# Changing an antibody Fv against ferrous iron transport protein A

The surface covered by the binder was mostly a set of strands, flanked by short loops and a patch of helix. It mixed hydrophobic side chains with polar ones and offered exposed backbone for hydrogen bonding. The target was ferrous iron transport protein A from Atopobiaceae, possibly a single domain of it, and the binder was an antibody Fv. All structures and outcomes here were computational, with every shift in binding predicted, not measured.

Target sequence: MAEAPVASSGGGPALPLSLANPGSVLTVRKVRRGAAAQHLANLGFVEGAQVRVVNQTSAGTIVSIKGSQLGLDRDTARQVMCC

Starting design: VH: QVQLVQSGAEVKKPGSSVKVSCKASGYTYKGLAIHWVRQAPGQGLEWIGYIARHFGHAEYNQKFKDKATITADESTNTAYMELSSLRSEDTAVYYCARFAATGSYWGQGTLVTVSS VL: DIQMTQSPSTLSASVGDRVTITCSASSSINPVHWYQQKPGKAPKLLIYTEGKLSSGVPARFSGSGSGTEFTLTISSLQPDDFATYYCHQIWTVPLTFGQGTKVEVK

Folding the sequences together gives this model.
Amino acid sequence: MAEAPVASSGGGPALPLSLANPGSVLTVRKVRRGAAAQHLANLGFVEGAQVRVVNQTSAGTIVSIKGSQLGLDRDTARQVMCC
Amino acid sequence: QVQLVQSGAEVKKPGSSVKVSCKASGYTYKGLAIHWVRQAPGQGLEWIGYIARHFGHAEYNQKFKDKATITADESTNTAYMELSSLRSEDTAVYYCARFAATGSYWGQGTLVTVSS
Amino acid sequence: DIQMTQSPSTLSASVGDRVTITCSASSSINPVHWYQQKPGKAPKLLIYTEGKLSSGVPARFSGSGSGTEFTLTISSLQPDDFATYYCHQIWTVPLTFGQGTKVEVK
Repeated sequence: MAEAPVASSGGGPALPLSLANPGSVLTVRKVRRGAAAQHLANLGFVEGAQVRVVNQTSAGTIVSIKGSQLGLDRDTARQVMCC
Repeated sequence: QVQLVQSGAEVKKPGSSVKVSCKASGYTYKGLAIHWVRQAPGQGLEWIGYIARHFGHAEYNQKFKDKATITADESTNTAYMELSSLRSEDTAVYYCARFAATGSYWGQGTLVTVSS
Repeated sequence: DIQMTQSPSTLSASVGDRVTITCSASSSINPVHWYQQKPGKAPKLLIYTEGKLSSGVPARFSGSGSGTEFTLTISSLQPDDFATYYCHQIWTVPLTFGQGTKVEVK
């Protein structure tokens, strides 16, 4: 039987936050380099932080993290790698 | 540095509607939600919903989904909450608030009184 | 929906007392915030994210707990501490408050 990778918090393959299902609770692996990276870190997107996906919308991803609720546009949500 | 300033008190008749404003001043990430919370006289705090201002996307407490409509005007950095089909039970102080990892900020509250 | 149940609803206490207020969540949450509210005023944040004291809050306040059980402790009650206290979960929509605990003069 072929073995498939299974994503897990902290250990498995990471996926961008933009692809996570609503209701998912994920752990931030890293934020890809870019203009938003420091800004996202200041908002609580640091390695090991738990993030809950509240909703996926046409405009981007709504999350709950570190006591905040915020919307990340599509490009920004793609930069947050989670497992 | 961050302030949330709400519109003034309103007195309304049953069956009418009211629109409360919440203007943010100072720097904030535009995607950070602005929340609405109510407190009826002598009662506890109830969360109504929030808006992610840049998106115009709102999330609601199921209890208020047919009562409240939350919107925002990104150009004026202002959030709005409209309450429809007002009843005496809607009499309360309505707060807007920002909840963030570094703390919270609250508007001064807007008293909405519904009486015949 | 996550229900937040505070205990007690009302607490009579004297200056100098150690006061403990508990908050029980119907399912696991992270984090819990604690607010103090006095009549006619907006709530004031005391404890946020993982038990941190908000700026300007006296060290006699502390928050602890995880999962579903959380406590707010005032180590030595002061006259300024007679107020109503709320716990608040901000993890899962709908965000919910506890029903409040009024701390009043014995």

Binder residues carry the prefix H: for the heavy chain or L: for the light chain, and target residues have no prefix. Numbering runs sequentially along each chain and follows no antibody scheme.

In the starting model, CDR-H1 formed backbone hydrogen bonds with Gln69 and Gly71 and reached the helical residues His39 and Leu43. CDR-H2 covered Ile62 and its surroundings. The light chain met the loop containing Lys66 and Gly67, and extended to Val25 and Arg52.

## Leucine in place of H:Ala100

The first candidate put leucine in place of H:Ala100, a CDR-H3 residue that only grazed Lys66, Gly67 and Ser68. It ranked lower than the starting design, which was kept. The leucine could not be placed with confidence, so its contacts were unknown. A bulkier side chain may have been hard to fit so near the target's loop.

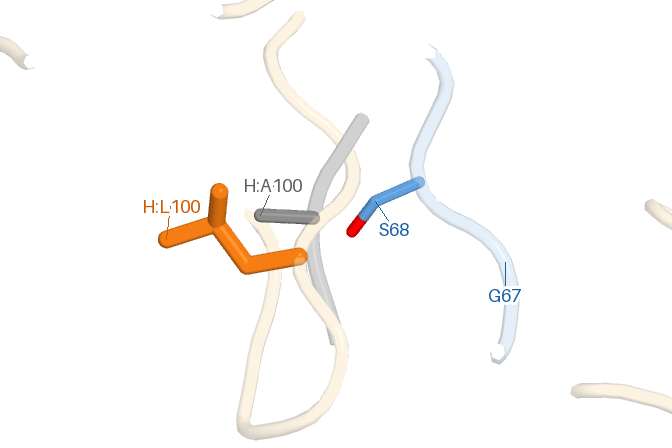
Leucine (orange) in place of H:Ala100 (gray), with the target's Gly67 and Ser68 in blue. Here and below, any dashes link polar atoms that lie close in one sampled model; the text goes by what most predictions agree on, which may be fewer bonds.

## Isoleucine in place of H:Ala52

In CDR-H2, H:Ala52 made only slight contact with Ile62 and Gly71. Isoleucine in its place was predicted to be strongly beneficial, and this candidate became the best design so far.

The isoleucine packed against Ile62 and Leu70. It probably filled a hydrophobic space that alanine's methyl group had left open, burying more nonpolar surface on both partners. The gain came despite the loss of a backbone hydrogen bond between L:Ile90 and Ser64.

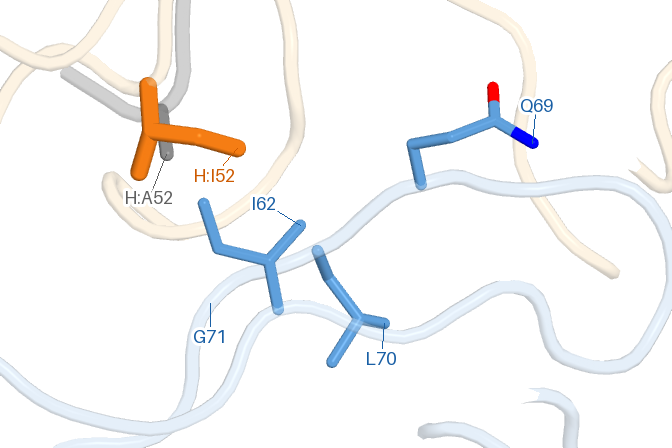
Isoleucine in place of H:Ala52, with Ile62, Gln69, Leu70 and Gly71 of the target.

## Leucine in place of H:Ala33

With H:Ile52 carried forward, the next candidate had leucine in place of H:Ala33 in CDR-H1. The alanine rested against Gln69, and the two residues shared a backbone hydrogen bond. The calculation strongly disfavored the change, and it was dropped.

The model gave no reliable position for the leucine. Backbone pairing holds two chains close together, so a likely explanation was that the larger side chain had nowhere to go without pushing them apart.

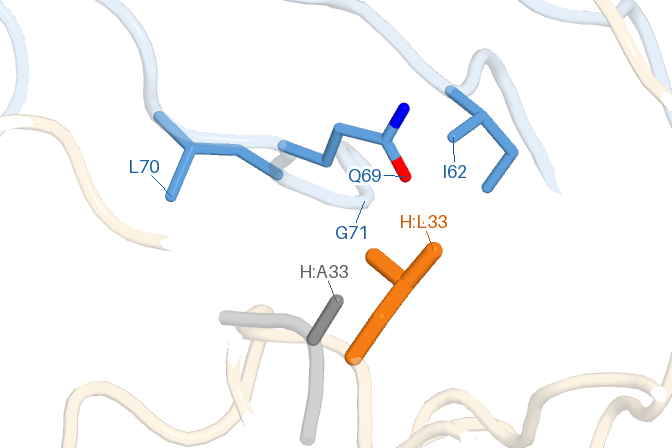
Leucine in place of H:Ala33, with the target's Ile62, Gln69, Leu70 and Gly71.

## Phenylalanine in place of H:His35

H:His35, also in CDR-H1, both packed against Gln69 and hydrogen-bonded to it. With phenylalanine in its place, the candidate was far inferior by the score, and the histidine stayed.

Phenylalanine still lay against Gln69, but its ring has no nitrogen with which to form the hydrogen bond. Elsewhere L:His33 gained contact with Gly67, while hydrogen bonds were lost between H:Glu59 and Asn55 and between the L:Trp91 backbone and Ser64. The result suggested that Gln69 needed a polar partner here, although the other losses may have contributed.

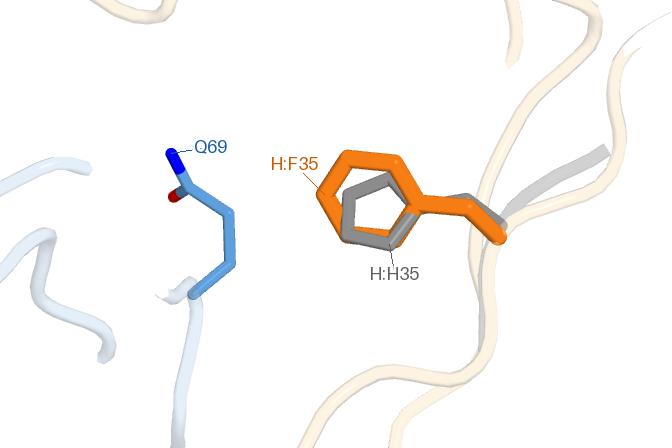
Phenylalanine in place of H:His35, beside Gln69 of the target.

## Tyrosine in place of H:Glu59

This candidate carried tyrosine in place of H:Glu59, the CDR-H2 residue that hydrogen-bonded to Asn55. The change was predicted to be deleterious and was not kept.

The tyrosine packed on Ile62 and made no bond to Asn55. Nearby, H:Ile52 lost contact with Leu70, H:Phe55 with Asp73, and H:His57 with Thr57. New packing of H:Tyr29 on Leu70 and a restored bond from L:Ile90 to Ser64 did not compensate. The ring may have disturbed a loop that already covered Ile62 well.

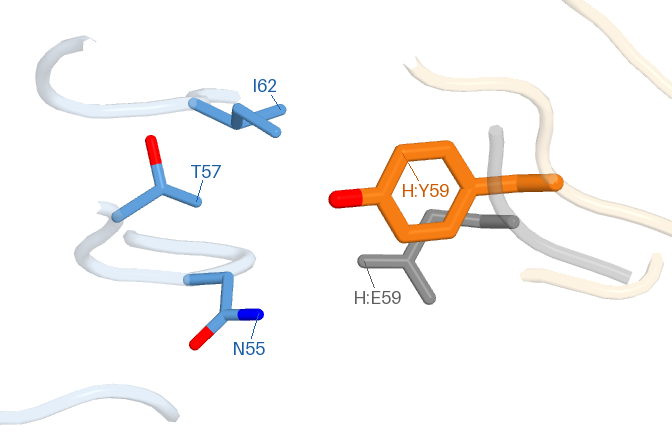
Tyrosine in place of H:Glu59, with the target's Asn55, Thr57 and Ile62.

## Methionine in place of L:Leu95

L:Leu95 in CDR-L3 packed against Gln69. Putting methionine in its place was predicted to be neutral, so the best design so far was unchanged.

Methionine made the same contact, as might be expected of a nonpolar side chain of similar size. The contact of H:His57 with Thr57 and the bond from H:Glu59 to Asn55 both disappeared at no clear cost. That bond alone therefore seemed unlikely to explain the preceding result.

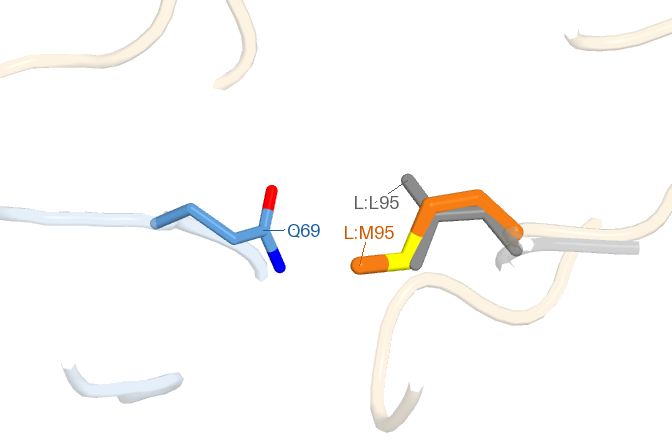
Methionine in place of L:Leu95, next to the target's Gln69.

## Methionine in place of H:Tyr29

In the best design so far, H:Tyr29 of CDR-H1 lay against His39 and Leu43 and hydrogen-bonded to the backbone of Gly71. A candidate with methionine in its place ranked about level and was not adopted.

Methionine kept both helix contacts and added Leu70, but it made no hydrogen bond, and H:Ile52 lost its own contact with Leu70. These differences may have balanced, or may each have mattered little.

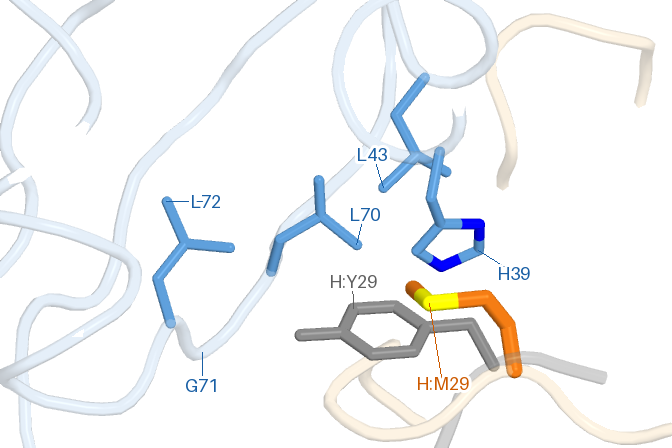
Methionine in place of H:Tyr29, with His39, Leu43, Leu70, Gly71 and Leu72 of the target.

## Isoleucine in place of H:Tyr29

Isoleucine was then tried in place of the same tyrosine, with its helix packing and its bond to Gly71. The calculation neither favored nor disfavored it, and tyrosine remained. The shorter, branched side chain reached only Leu43, which implied that the contacts with His39 and Gly71 were dispensable.

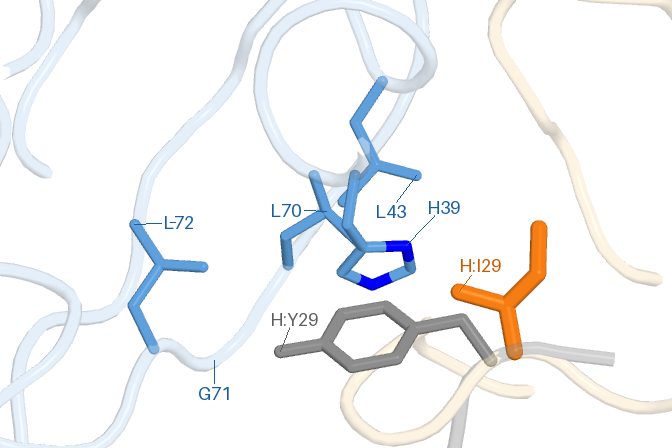
Isoleucine in place of H:Tyr29, with the target's His39, Leu43, Leu70, Gly71 and Leu72.

## Serine in place of H:Tyr29

Serine in place of H:Tyr29 exchanged the ring that touched His39, Leu43 and Gly71 for a small polar group. This change was also predicted to be neutral and was not carried forward.

The serine made no lasting contact with the target. Together, the three replacements suggested that this side chain added little to predicted binding, however well connected the tyrosine looked in the model.

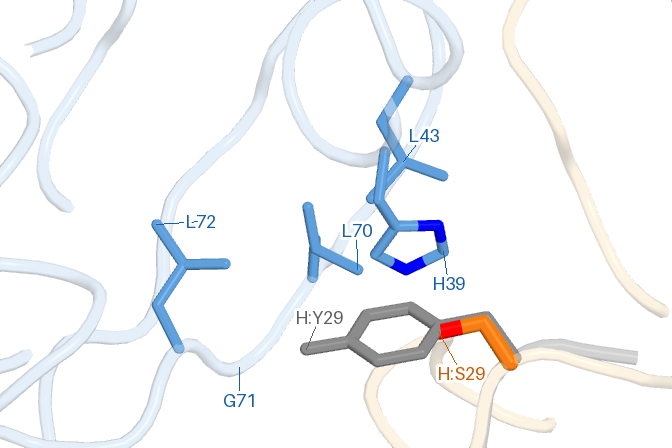
Serine in place of H:Tyr29, shown with target residues His39, Leu43, Leu70, Gly71 and Leu72.

## Glutamate in place of L:Pro31

L:Pro31 in CDR-L1 had touched Gly67 in the starting model but had no consistent target contact in the best design so far. Glutamate in its place was favored by the calculation, and this candidate took over as the best design so far, with H:Ile52 retained.

The glutamate only brushed Gly67, and a hydrogen bond between L:Thr92 and Arg52 was lost, so the contacts did not explain the gain. Removing proline may have freed the loop's backbone, or the negative charge may have suited the region near Lys66, but the glutamate formed no salt bridge in the model.

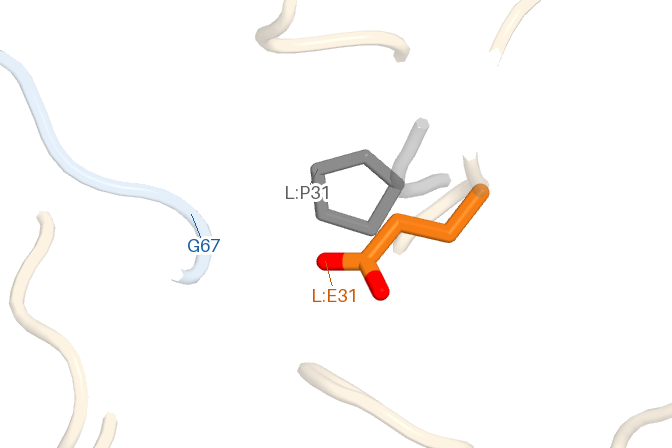
Glutamate in place of L:Pro31, near Gly67 of the target.

## Asparagine in place of H:Thr28

Building on H:Ile52 and L:Glu31, the next candidate had asparagine in place of H:Thr28, a CDR-H1 residue with no regular target contact. It ranked about the same and was set aside. Asparagine also stayed clear of the target, so exchanging one small polar side chain for another probably left the interface alone.

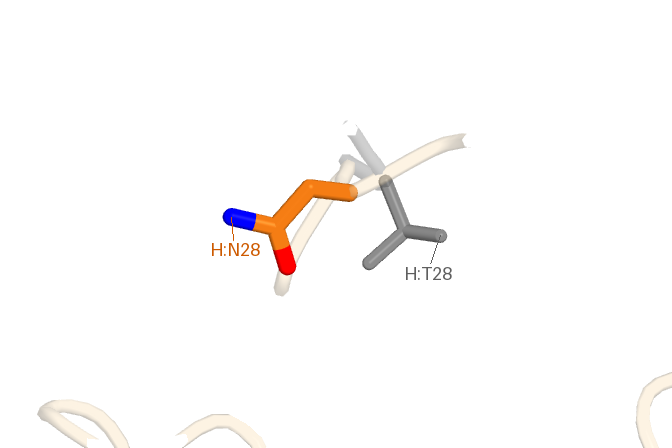
Asparagine in place of H:Thr28, with no target residue close enough to be drawn.

## Arginine in place of H:Phe99

H:Phe99 in CDR-H3 lightly touched Gly67, Ser68 and Gln69. The candidate with arginine in its place was inferior by the score, and phenylalanine was retained.

Arginine grazed Gly67 and Ser68 but no longer met Gln69. L:Trp91 lost both its packing and its backbone hydrogen bond at Ser64, while L:Ile90 gained a bond to Ser64 and L:Asn30 gained one to Gln50. The phenylalanine may have supported the arrangement of the binder's loops, a role for which a flexible, charged side chain would be less suited.

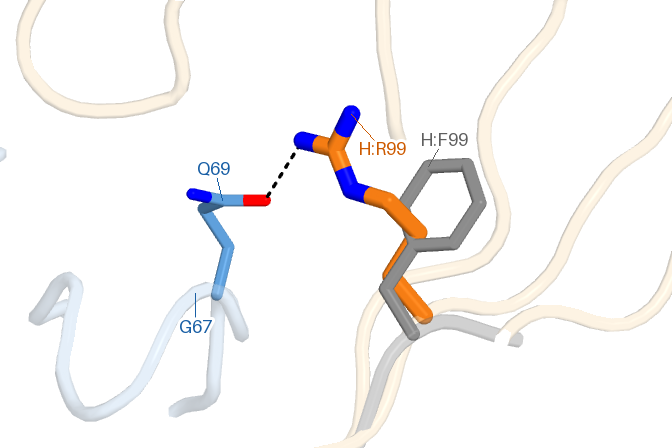
Arginine in place of H:Phe99, with the target's Gly67 and Gln69.

## Aspartate in place of L:Ser28

Aspartate went in place of L:Ser28, which had no persistent contact with the target from its position in CDR-L1. The predicted effect was neutral, and serine stayed. The aspartate found no steady partner either. Adding negative charge to this loop thus appeared insufficient in itself to bring a gain.

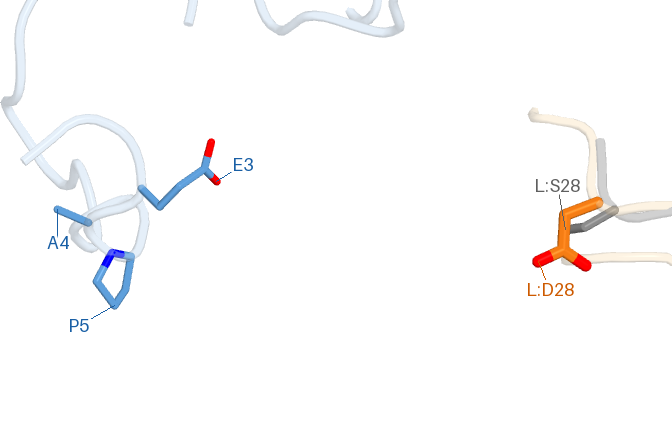
Aspartate in place of L:Ser28, with Glu3, Ala4 and Pro5 of the target.

## Lysine in place of H:Tyr50

H:Tyr50 in CDR-H2 packed against Gln69. Lysine in its place ranked far lower than the best design so far and was discarded.

The lysine hydrogen-bonded to Gln69, and L:Ile90 gained contacts with Ser64, Ser68 and Gln69. However, H:His35 lost its bond to Gln69, and H:Ile52 lost its packing on Leu70. Lysine may have competed with the histidine while bringing a charge into a sheltered site and removing the ring's broad surface. Its new hydrogen bond evidently did not repay the losses.

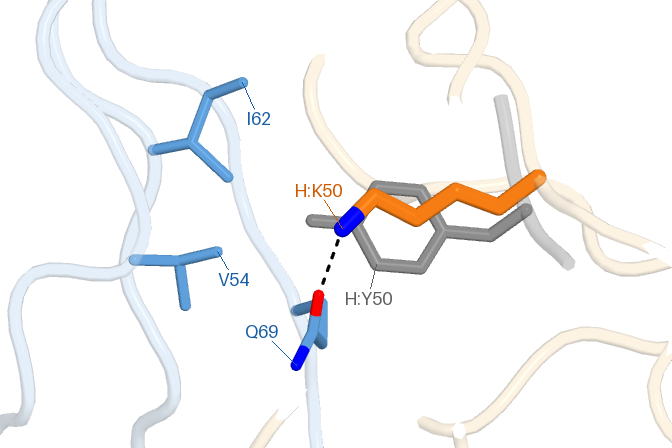
Lysine in place of H:Tyr50, with the target's Val54, Ile62 and Gln69.

## Histidine in place of H:Ala33

This candidate had histidine in place of H:Ala33, the residue that packed on Gln69 and paired with its backbone. The change was predicted to be strongly deleterious, and alanine was kept.

As with leucine, the modelled placement was too uncertain to show contacts. A polar ring and a nonpolar branched chain had both fared badly, which pointed to size as the likely constraint.

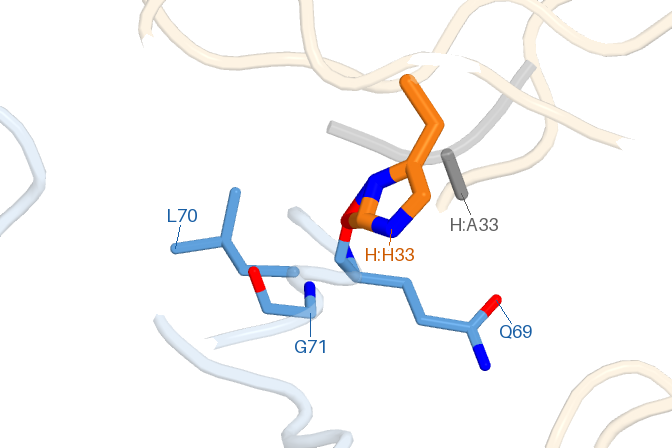
Histidine in place of H:Ala33, with Gln69, Leu70 and Gly71 of the target.

## The best design and what the target wants

The best design overall had isoleucine in place of H:Ala52 and glutamate in place of L:Pro31. It ranked far higher than the starting design, and its interface was predicted with moderate confidence.

Final design: VH: QVQLVQSGAEVKKPGSSVKVSCKASGYTYKGLAIHWVRQAPGQGLEWIGYIIRHFGHAEYNQKFKDKATITADESTNTAYMELSSLRSEDTAVYYCARFAATGSYWGQGTLVTVSS VL: DIQMTQSPSTLSASVGDRVTITCSASSSINEVHWYQQKPGKAPKLLIYTEGKLSSGVPARFSGSGSGTEFTLTISSLQPDDFATYYCHQIWTVPLTFGQGTKVEVK

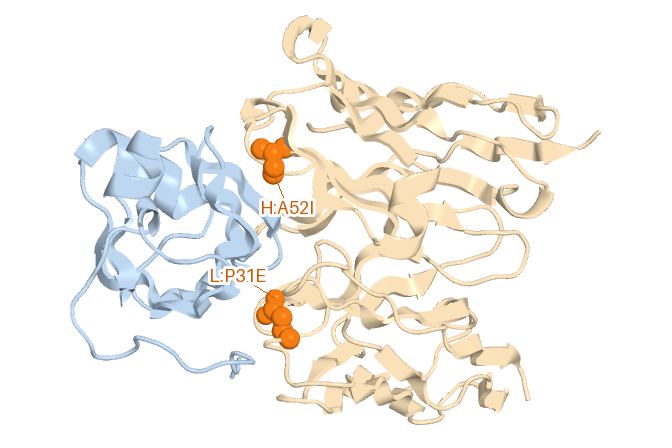
The whole final complex, with the target in pale blue, the binder in pale orange and the side chains that differ from the start as orange spheres.

The predictions favored an interface built around Gln69 and the neighboring hydrophobic patch of Ile62 and Leu70. That patch suited a branched nonpolar side chain at H:52. Around Gln69, the calculation preferred a small residue at H:33, hydrogen-bonding histidine at H:35 and an aromatic ring at H:50, and it accepted leucine or methionine at L:95. Glutamate was favored over proline at L:31, for reasons that remained unclear.

Other modelled contacts were never tested by direct changes. H:Gly31 paired with the Gly71 backbone, H:Phe55 covered Ile62 and its surroundings, L:Glu50 formed a salt bridge with Lys66, and L:Trp91 spread over the strands from Val25 to Ser64. By contrast, H:29, H:28 and L:28 tolerated every replacement tried and offered no predicted gain.

The predictions argued against added bulk at H:33 or H:100, tyrosine in place of H:Glu59, and positive charge in place of the rings at H:50 or H:99. Above all, they favored filling the space beside Ile62 and Leu70 while preserving the close packing and hydrogen bonds around Gln69.